Mutating a minibinder against a flavodoxin-like protein

A tryptophan, with one phenylalanine just before it and two just after, stood out in a loop of the target, the flavodoxin-like domain-containing protein of Fervidobacterium thailandense. The binder was a helical design of 90 residues. Every structure and outcome here came from computation, not from an assay.

Target sequence: MRCIVVYVSKHLGNTKKVAEAIADVLKCECKEISNIRADELLGYDLIFIGSGIYAWDFDKRVRSVISRISTGNGKKVALFSTSADPNGIKYHRRIREFLKLKGFEILGEYNSPGEFSFWFFKRFILNKGMPDLSDLKRARDFATSVLNKAEQGKHSP

Starting binder: MTKEEIIEEVEKKADEIAEKNSDLKDEVKEVSKALIKIFEKYFDEPKENEKDLIKALKKVTKKAKKYSSIDLAYLFALVQEYADQILDSN

Co-folded model of the target and the binder:
Amino acid sequence: MRCIVVYVSKHLGNTKKVAEAIADVLKCECKEISNIRADELLGYDLIFIGSGIYAWDFDKRVRSVISRISTGNGKKVALFSTSADPNGIKYHRRIREFLKLKGFEILGEYNSPGEFSFWFFKRFILNKGMPDLSDLKRARDFATSVLNKAEQGKHSP
Amino acid sequence: MTKEEIIEEVEKKADEIAEKNSDLKDEVKEVSKALIKIFEKYFDEPKENEKDLIKALKKVTKKAKKYSSIDLAYLFALVQEYADQILDSN
């Protein structure tokens, strides 16, 4: 099974940390989304797609790459994110619906808190020091769970 | 993005926050109006007025700390992204 982790991460590298933890457990490639073309993604059996949650959604670059794919043709994906909001899964709705429309099968979703600050208001910091070691451990467990689901579904016909 | 698209998106998100958070309704409306005026004033010459743009943004966010909420933080994140876009010819 060929796996890849692709992500978009802004200044603090929150999502990069989660992406690297996932890729390390799965022993697979880890690439920032600007370093992979949409057609290259279709060469993998399982794709982890990650983004920071900024302004209530995944980074627009994730949707841009997916939009170039005519069909996922049942290809297996998993979603992950980092967010200031501890309940960040709710911000996966739009990208989840878009992936389903494109014919992808979503095997799981994960969210971690991430440190959040503003250049014009530097004293307003949320989730300082996150993702922490506990968050990264949960990301690794998530990755293992998704891989197990992907391998169980692969034995038919 | 155009100036009108930025203003429309800020208004849309502010309305969504107000619907979800009745205790923040008046504050969100006041904050969004102030943010929109900042973009109306500085959108066309943002680099020439960068110092004043930053000062105006700081002033609005300074008052908002009284009403800390995750949705206000995300509204300011949206505004930061737009401010970066209009300043970022670099």

At each step a script made mutations in the binder, and the variant was compared with the reference, the best design up to that point. The first reference was the starting design, which could not be placed on the target with confidence.

Step 1. Against the target, D71Y+Y74F+L75I made for a worse predicted binder. All three mutations lay in helix 4, where they removed a charge, dropped a hydroxyl and moved a side-chain branch closer to the backbone. This greasier surface gave no reliable pose, so no contact could explain the loss. The starting design remained the reference.

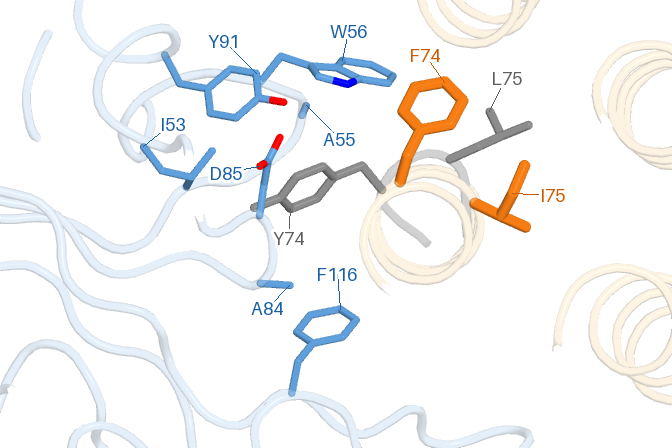
Y74F and L75I near target A55, W56 and F116, with old side chains in gray, new ones in orange and target residues in blue. Only one of the repeated predictions is pictured each time, with dashes for its possible hydrogen bonds; the description keeps to bonds found in a majority of the models.

Step 2. With T61I+I70E+Y74N in place, the target was predicted to be engaged less well than by the reference. Helix 3 gained a hydrophobic side chain, while helix 4 traded two bulky residues for an acid and a small amide. The placement stayed uncertain, and the set was dropped.

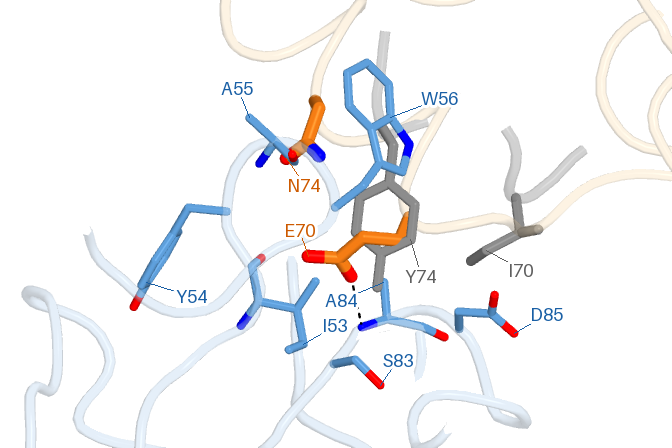
Y74N and I70E near target A55, W56 and D85.

Step 3. Applied to the reference, T61L+I70D+Y74N disfavored binding in the prediction. This was nearly the chemistry of step 2, with leucine at 61 and a shorter acid at 70. Neither change of shape produced a trustworthy pose, and the variant was discarded.

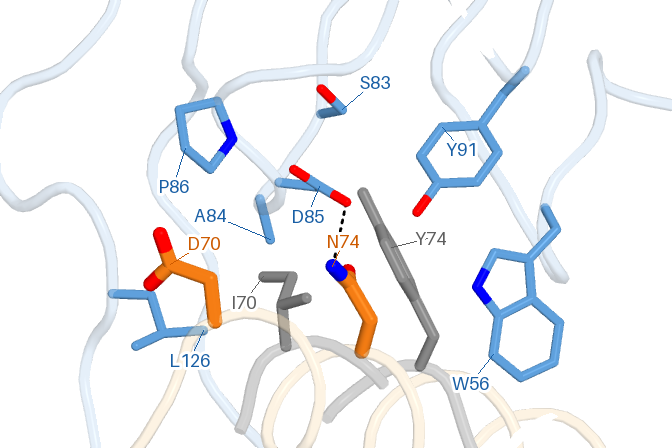
Y74N and I70D near target W56, D85 and P86.

Step 4. For the F76W+Q80R variant, predicted affinity fell relative to the reference. The mutations enlarged a ring and added a positive charge one turn apart on helix 4. With no dependable complex to inspect, neither could be singled out, and neither was kept.

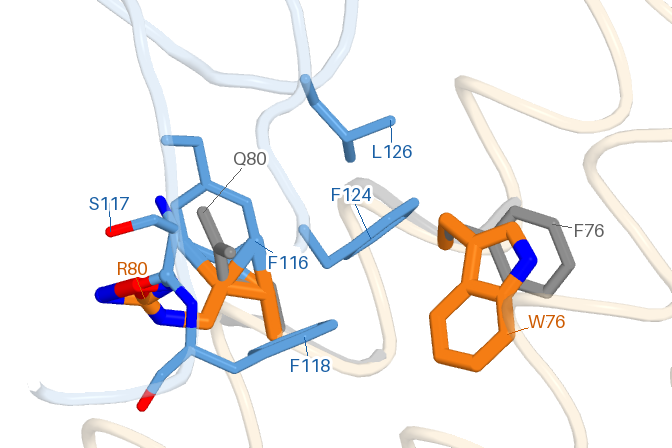
Q80R and F76W near target F116, F118 and F124, with the old binder laid onto the new pose.

Step 5. Y74F+Q80N made for a weaker binder in the model. These were conservative helix 4 mutations, removing one hydroxyl and shortening one amide. The pose remained unresolved and the reference stood.

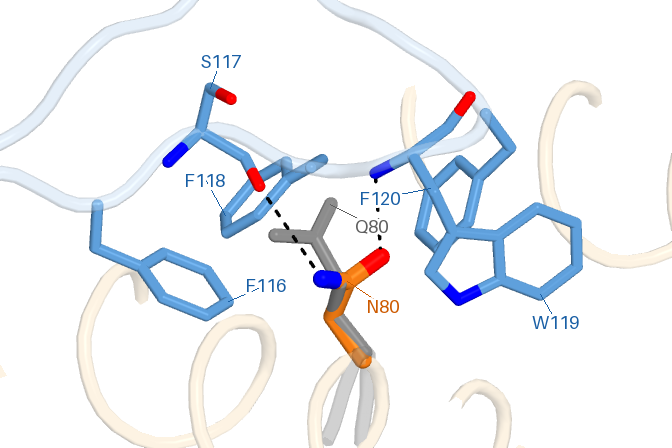
Q80N near target F118, W119 and F120, with the old binder laid onto the new pose.

Step 6. With E27M+I70E+Y74N, computed engagement of the target was poorer than for the reference. The helix 4 pair from step 2 now came with a methionine in place of an acid in helix 2. Again no reliable pose emerged, and the set was dropped. Asparagine at 74 had so far always arrived with an acid at 70, so their effects could not be separated.

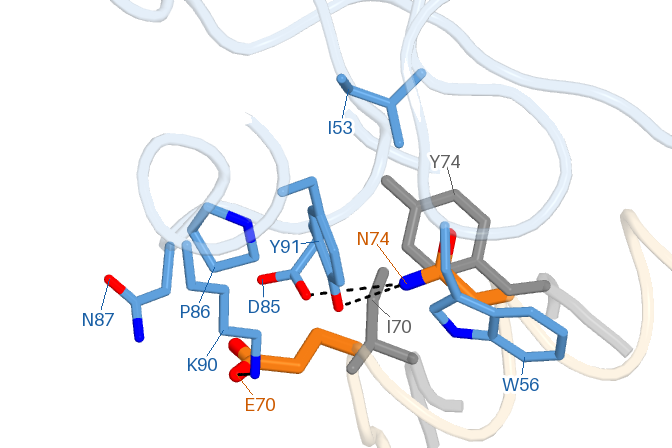
Y74N and I70E near target W56, D85 and Y91.

Step 7. Applied to the reference, I54V+I70W+A77K was predicted to disfavor binding. It trimmed a side chain in helix 3 and put a large ring and a positive charge on helix 4. There were no credible contacts to interpret, and nothing was carried forward.

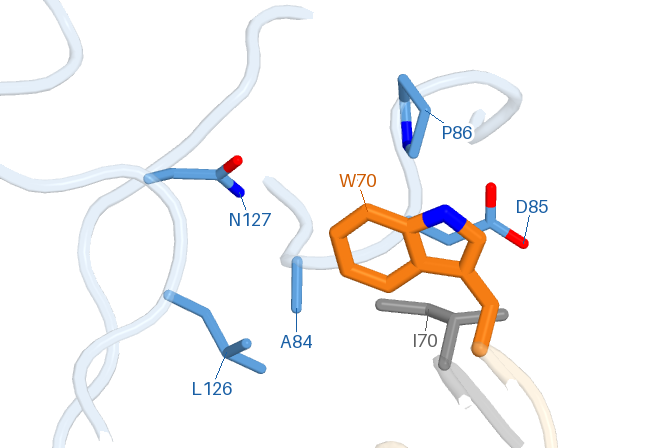
I70W near target D85, P86 and L126.

Step 8. For I54F+K62D+Q80Y, modelled affinity dropped below that of the reference. The binder gained an aromatic ring on each of helices 3 and 4, and a charge on helix 3 was reversed. The extra rings did not settle it on the target, and the variant was set aside.

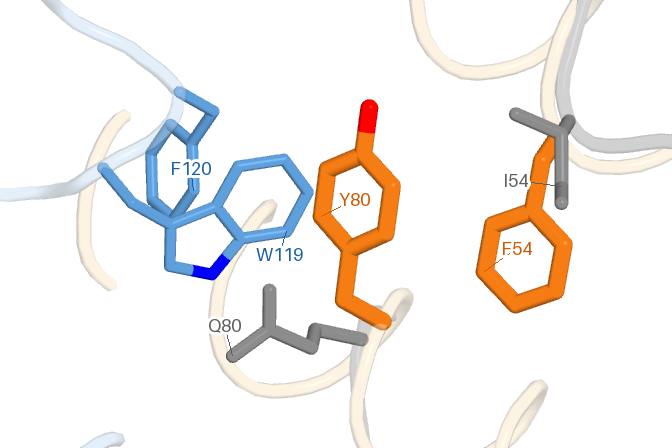
Q80Y and I54F near target W119 and F120, with the old binder laid onto the new pose.

Step 9. K62M+Q80V+D84E gave a poorer predicted binder. Two polar side chains became hydrophobic, and an acid late in helix 4 grew longer. Valine is less at home in a helix than glutamine, but without a firm pose the cause stayed open. The reference was unchanged.

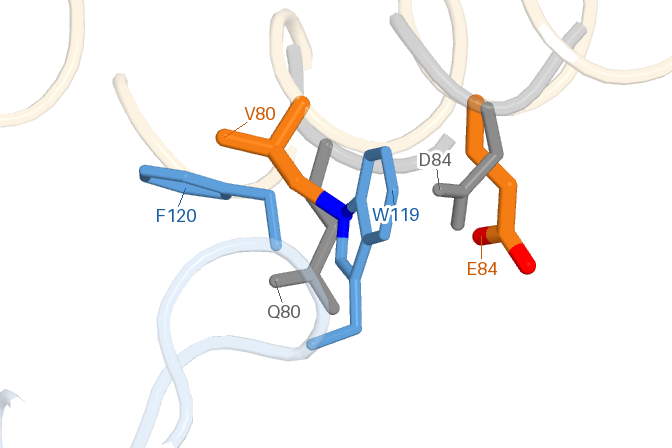
Q80V and D84E near target W119 and F120, with the old binder laid onto the new pose.

Step 10. With I70R+Q80E+E81A in place, the target was expected to be held less well than by the reference. The set added a positive charge early in helix 4 and in effect moved a negative one from 81 to 80. It yielded no dependable pose and was dropped. Every set that replaced binder Q80 had lost, though none had changed that residue alone.

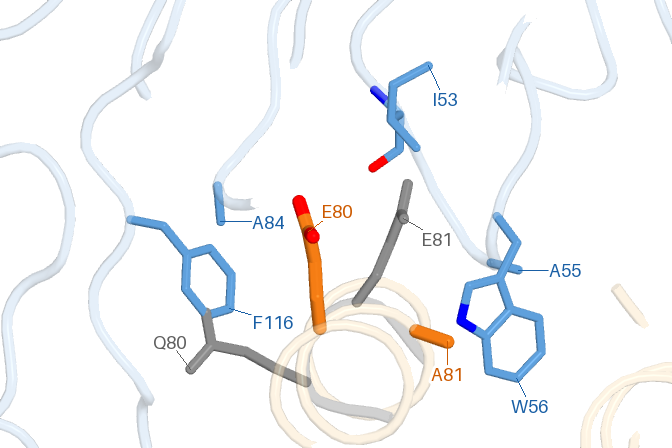
Q80E and E81A near target A55, W56 and F116, with the old binder laid onto the new pose.

Step 11. Applied to the reference, T61S+L75M disfavored binding in the computation. Helix 3 lost a methyl group and helix 4 gained a more flexible hydrophobic side chain. The placement was still uncertain, leaving the loss unexplained, and the starting design stayed as the reference.

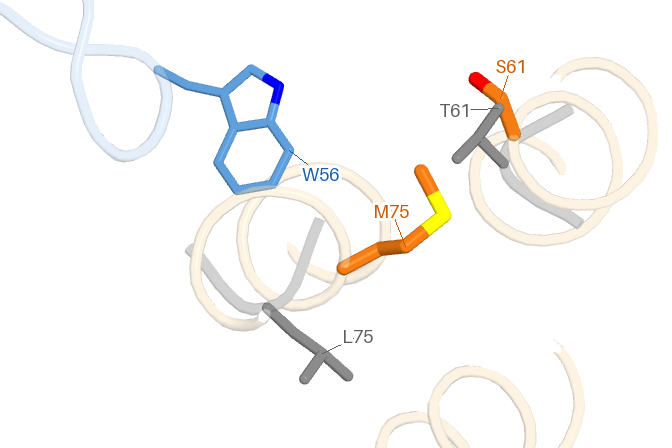
T61S and L75M near target W56, with the old binder laid onto the new pose.

Step 12. For V28A+S69K+Y74N, predicted affinity rose relative to the reference. A defined pose appeared. Binder N74, in helix 4, rested against target A55 and W56 and hydrogen-bonded to the backbone of W56. Binder K69, in the same helix, lay against target L126, while A28 in helix 2 made no lasting contact. A short amide can reach a backbone group at close range, where a tyrosine ring might crowd it. Yet Y74N had also been in the losing sets of steps 2, 3 and 6. Those all placed an acid at 70, which may have masked a benefit, although V28A or S69K could also have made the difference here. All three mutations entered the new reference.

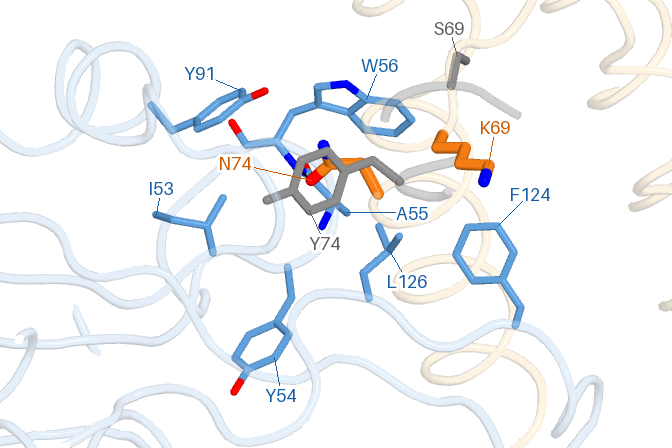
Y74N and S69K near target A55, W56 and L126.

Step 13. Against the target, A14S+L72Q made for a better predicted binder. Position 14, in helix 1, had no steady hold on the target as either alanine or serine. Position 72, in helix 4, leaned on target F124 as both leucine and glutamine. The changes in contact lay elsewhere: binder L57 reached target W119, binder T61 reached target F120, and binder K69 reached target F124, while binder I54 lost target F120. The gain may have come from a resettling against the aromatic loop, since the mutated residues' own contacts did not explain it. Both mutations were carried forward.

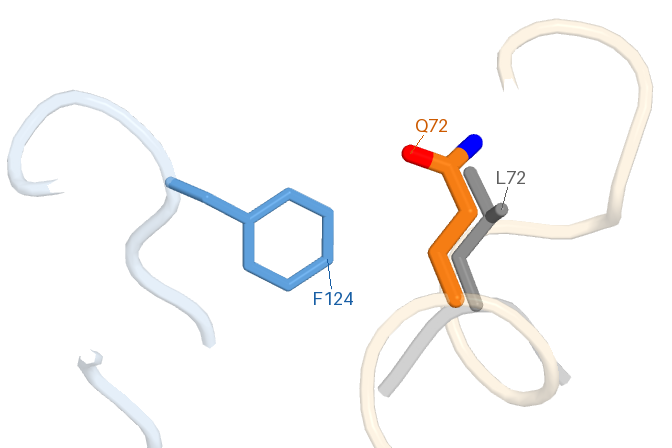
L72Q beside target F124.

Step 14. With M1G+A73P+A83Y in place, the target was predicted to be engaged far worse than by the reference. The defined pose was lost. In the reference, binder M1, at the loose end of the chain, had only grazed target K60. The two helix 4 alanines were more involved, with A73 tucked against target F116 and F124, and A83 against target W119. Proline lacks the backbone NH that a helix needs, and tyrosine takes much more room than alanine. Either could plausibly have disrupted this close fit, and the set was rejected.

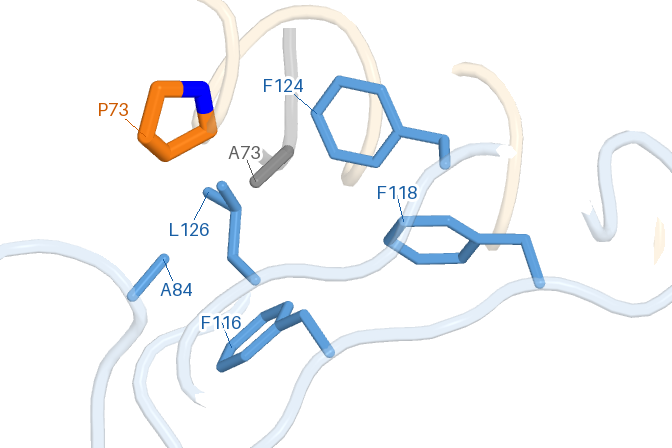
A73P near target F116, F118 and F124, with the variant laid onto the earlier design's pose.

Step 15. Applied to the reference, I70N+E81I was computed to disfavor binding. In helix 4, binder I70 had rested on target D85, whereas N70 found no stable partner. Binder E81 had formed a salt bridge with target K10, although it also sat near the like charge of target D59. Its replacement, I81, lay against target W56 instead. The pose shifted. Binder K69 gained a hydrogen bond to the backbone of target I125 and binder A73 met target L126, but binder A77 left target Y54 and binder Q80 lost its hydrogen bond to target W119. The new contacts, and relief from the nearby acid, apparently did not repay those losses. Neither mutation was kept.

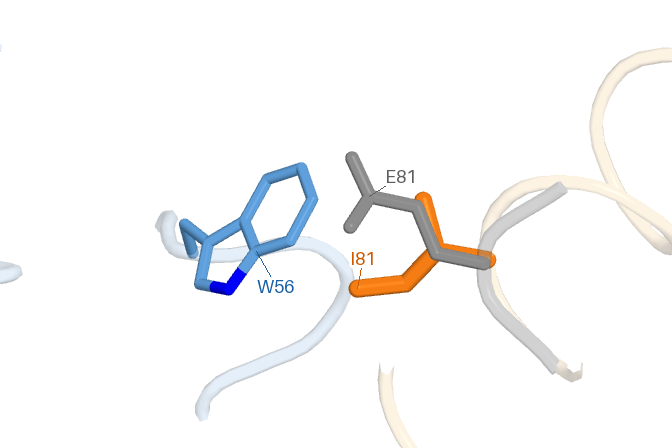
E81I beside target W56, with the old binder laid onto the new pose.

Step 16. For Q72L+L75R+A77M, modelled affinity climbed above that of the reference. All three lay in helix 4. Position 72 returned to leucine and still touched target F124, so the glutamine from step 13 was not essential. Binder L75 had only brushed target W56, while R75 lay against it, a pairing that suits arginine's long chain and flat, charged tip. Binder M77 kept the alanine's contacts with target Y54 and F118 and added target F116, probably because a flexible, nonpolar chain could fill space between the rings.

The pose also moved, passing some of the grip on the aromatic loop from helix 3 to helix 1. Binder I54 and L57 left target W119, and L57 also left target F120. Binder V10 took up both target residues, and binder S14 now hydrogen-bonded to the backbone of target F120. No single mutation could be credited, and the whole set entered the reference.

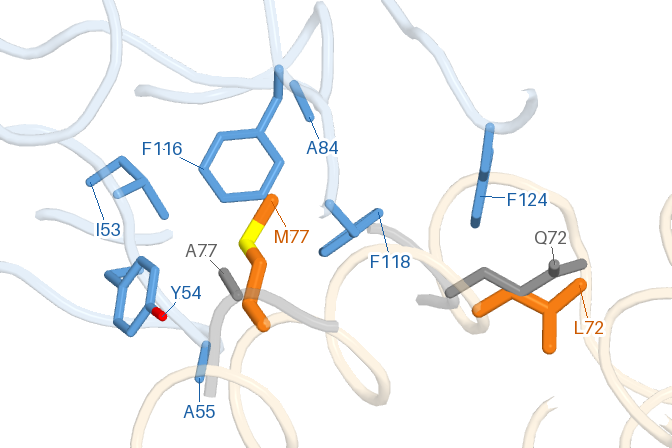
A77M and Q72L near target Y54, F116, F118 and F124.

Step 17. A18Q+I70F+D71E made for a stronger binder in the prediction. In helix 1, binder A18 had scarcely reached target R123. The longer Q18 lay against target F121 and R123 and hydrogen-bonded to the backbone of K122 and R123, as an amide can along an exposed loop. In helix 4, binder F70 spread over target A84, D85, P86 and L126, where isoleucine had met only D85. Binder E71 reached target W56, while the shorter aspartate had lacked a steady partner. Elsewhere, binder E11 met target W119, binder D15 formed a salt bridge with target K122, and binder A73 met target L126. Each larger side chain seemed to close a gap, though their shares of the gain were unknown. All three were kept.

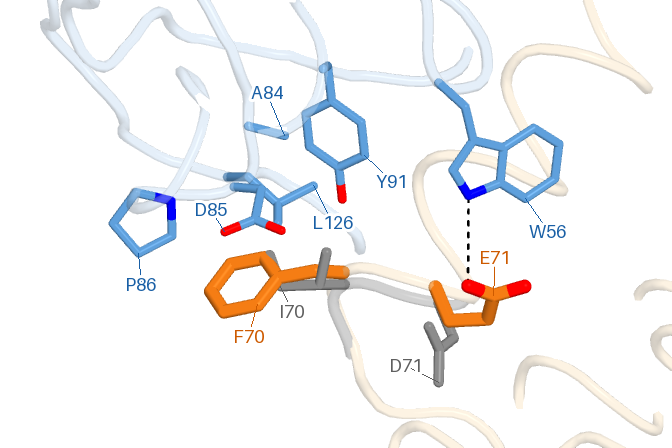
I70F and D71E near target W56, D85, P86 and L126.

The design from step 17 was the best overall, with a confidently modelled interface and far better predicted binding than the start. It carried A14S+A18Q+V28A+S69K+I70F+D71E+Y74N+L75R+A77M.

Final binder: MTKEEIIEEVEKKSDEIQEKNSDLKDEAKEVSKALIKIFEKYFDEPKENEKDLIKALKKVTKKAKKYSKFELANRFMLVQEYADQILDSN

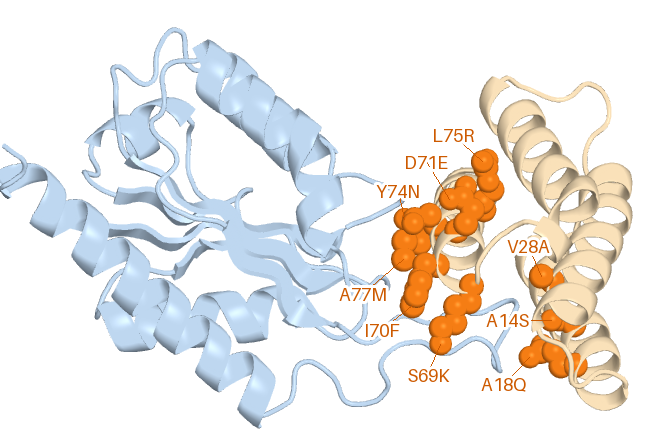
The whole final complex, with the target in pale blue, the binder in pale orange and the side chains that differ from the start as orange spheres.

The predictions favored a binder that wrapped the target's aromatic loop, from F116 to L126, in mostly nonpolar side chains. Helix 4 carried much of this, with binder F76 against target F118, F120, F121 and F124, and the small A73 and nonpolar L72 beside target F124. Binder M77 spanned target Y54, A55, F116 and F118. Binder I7, V10 and L87 flanked target W119, while binder L24, V31, L35 and V79 covered target F120 or F121.

The favored design also met the target's backbone with neutral polar groups: binder N74 at target W56, binder Q80 at target W119, binder S14 at target F120, and binder Q18 at target K122 and R123. Acids faced the target's basic residues, pairing binder D15 with target K122, binder E27 with target R123, and binder E81 with target K10, while binder D84 hydrogen-bonded to target W119. Long side chains at binder 71 and 75 reached target W56. Phenylalanine suited binder 70, though tryptophan there had not rescued the starting design.

The predictions disfavored sets that put an acid at binder 70, which in the final pose lay beside target D85, and sets that replaced binder Q80 or E81. The large loss came with proline at 73 and a bulky ring at 83. Since mutations always came in groups, and many were tried without a reliable pose, these were cautions about combinations more than verdicts on single residues.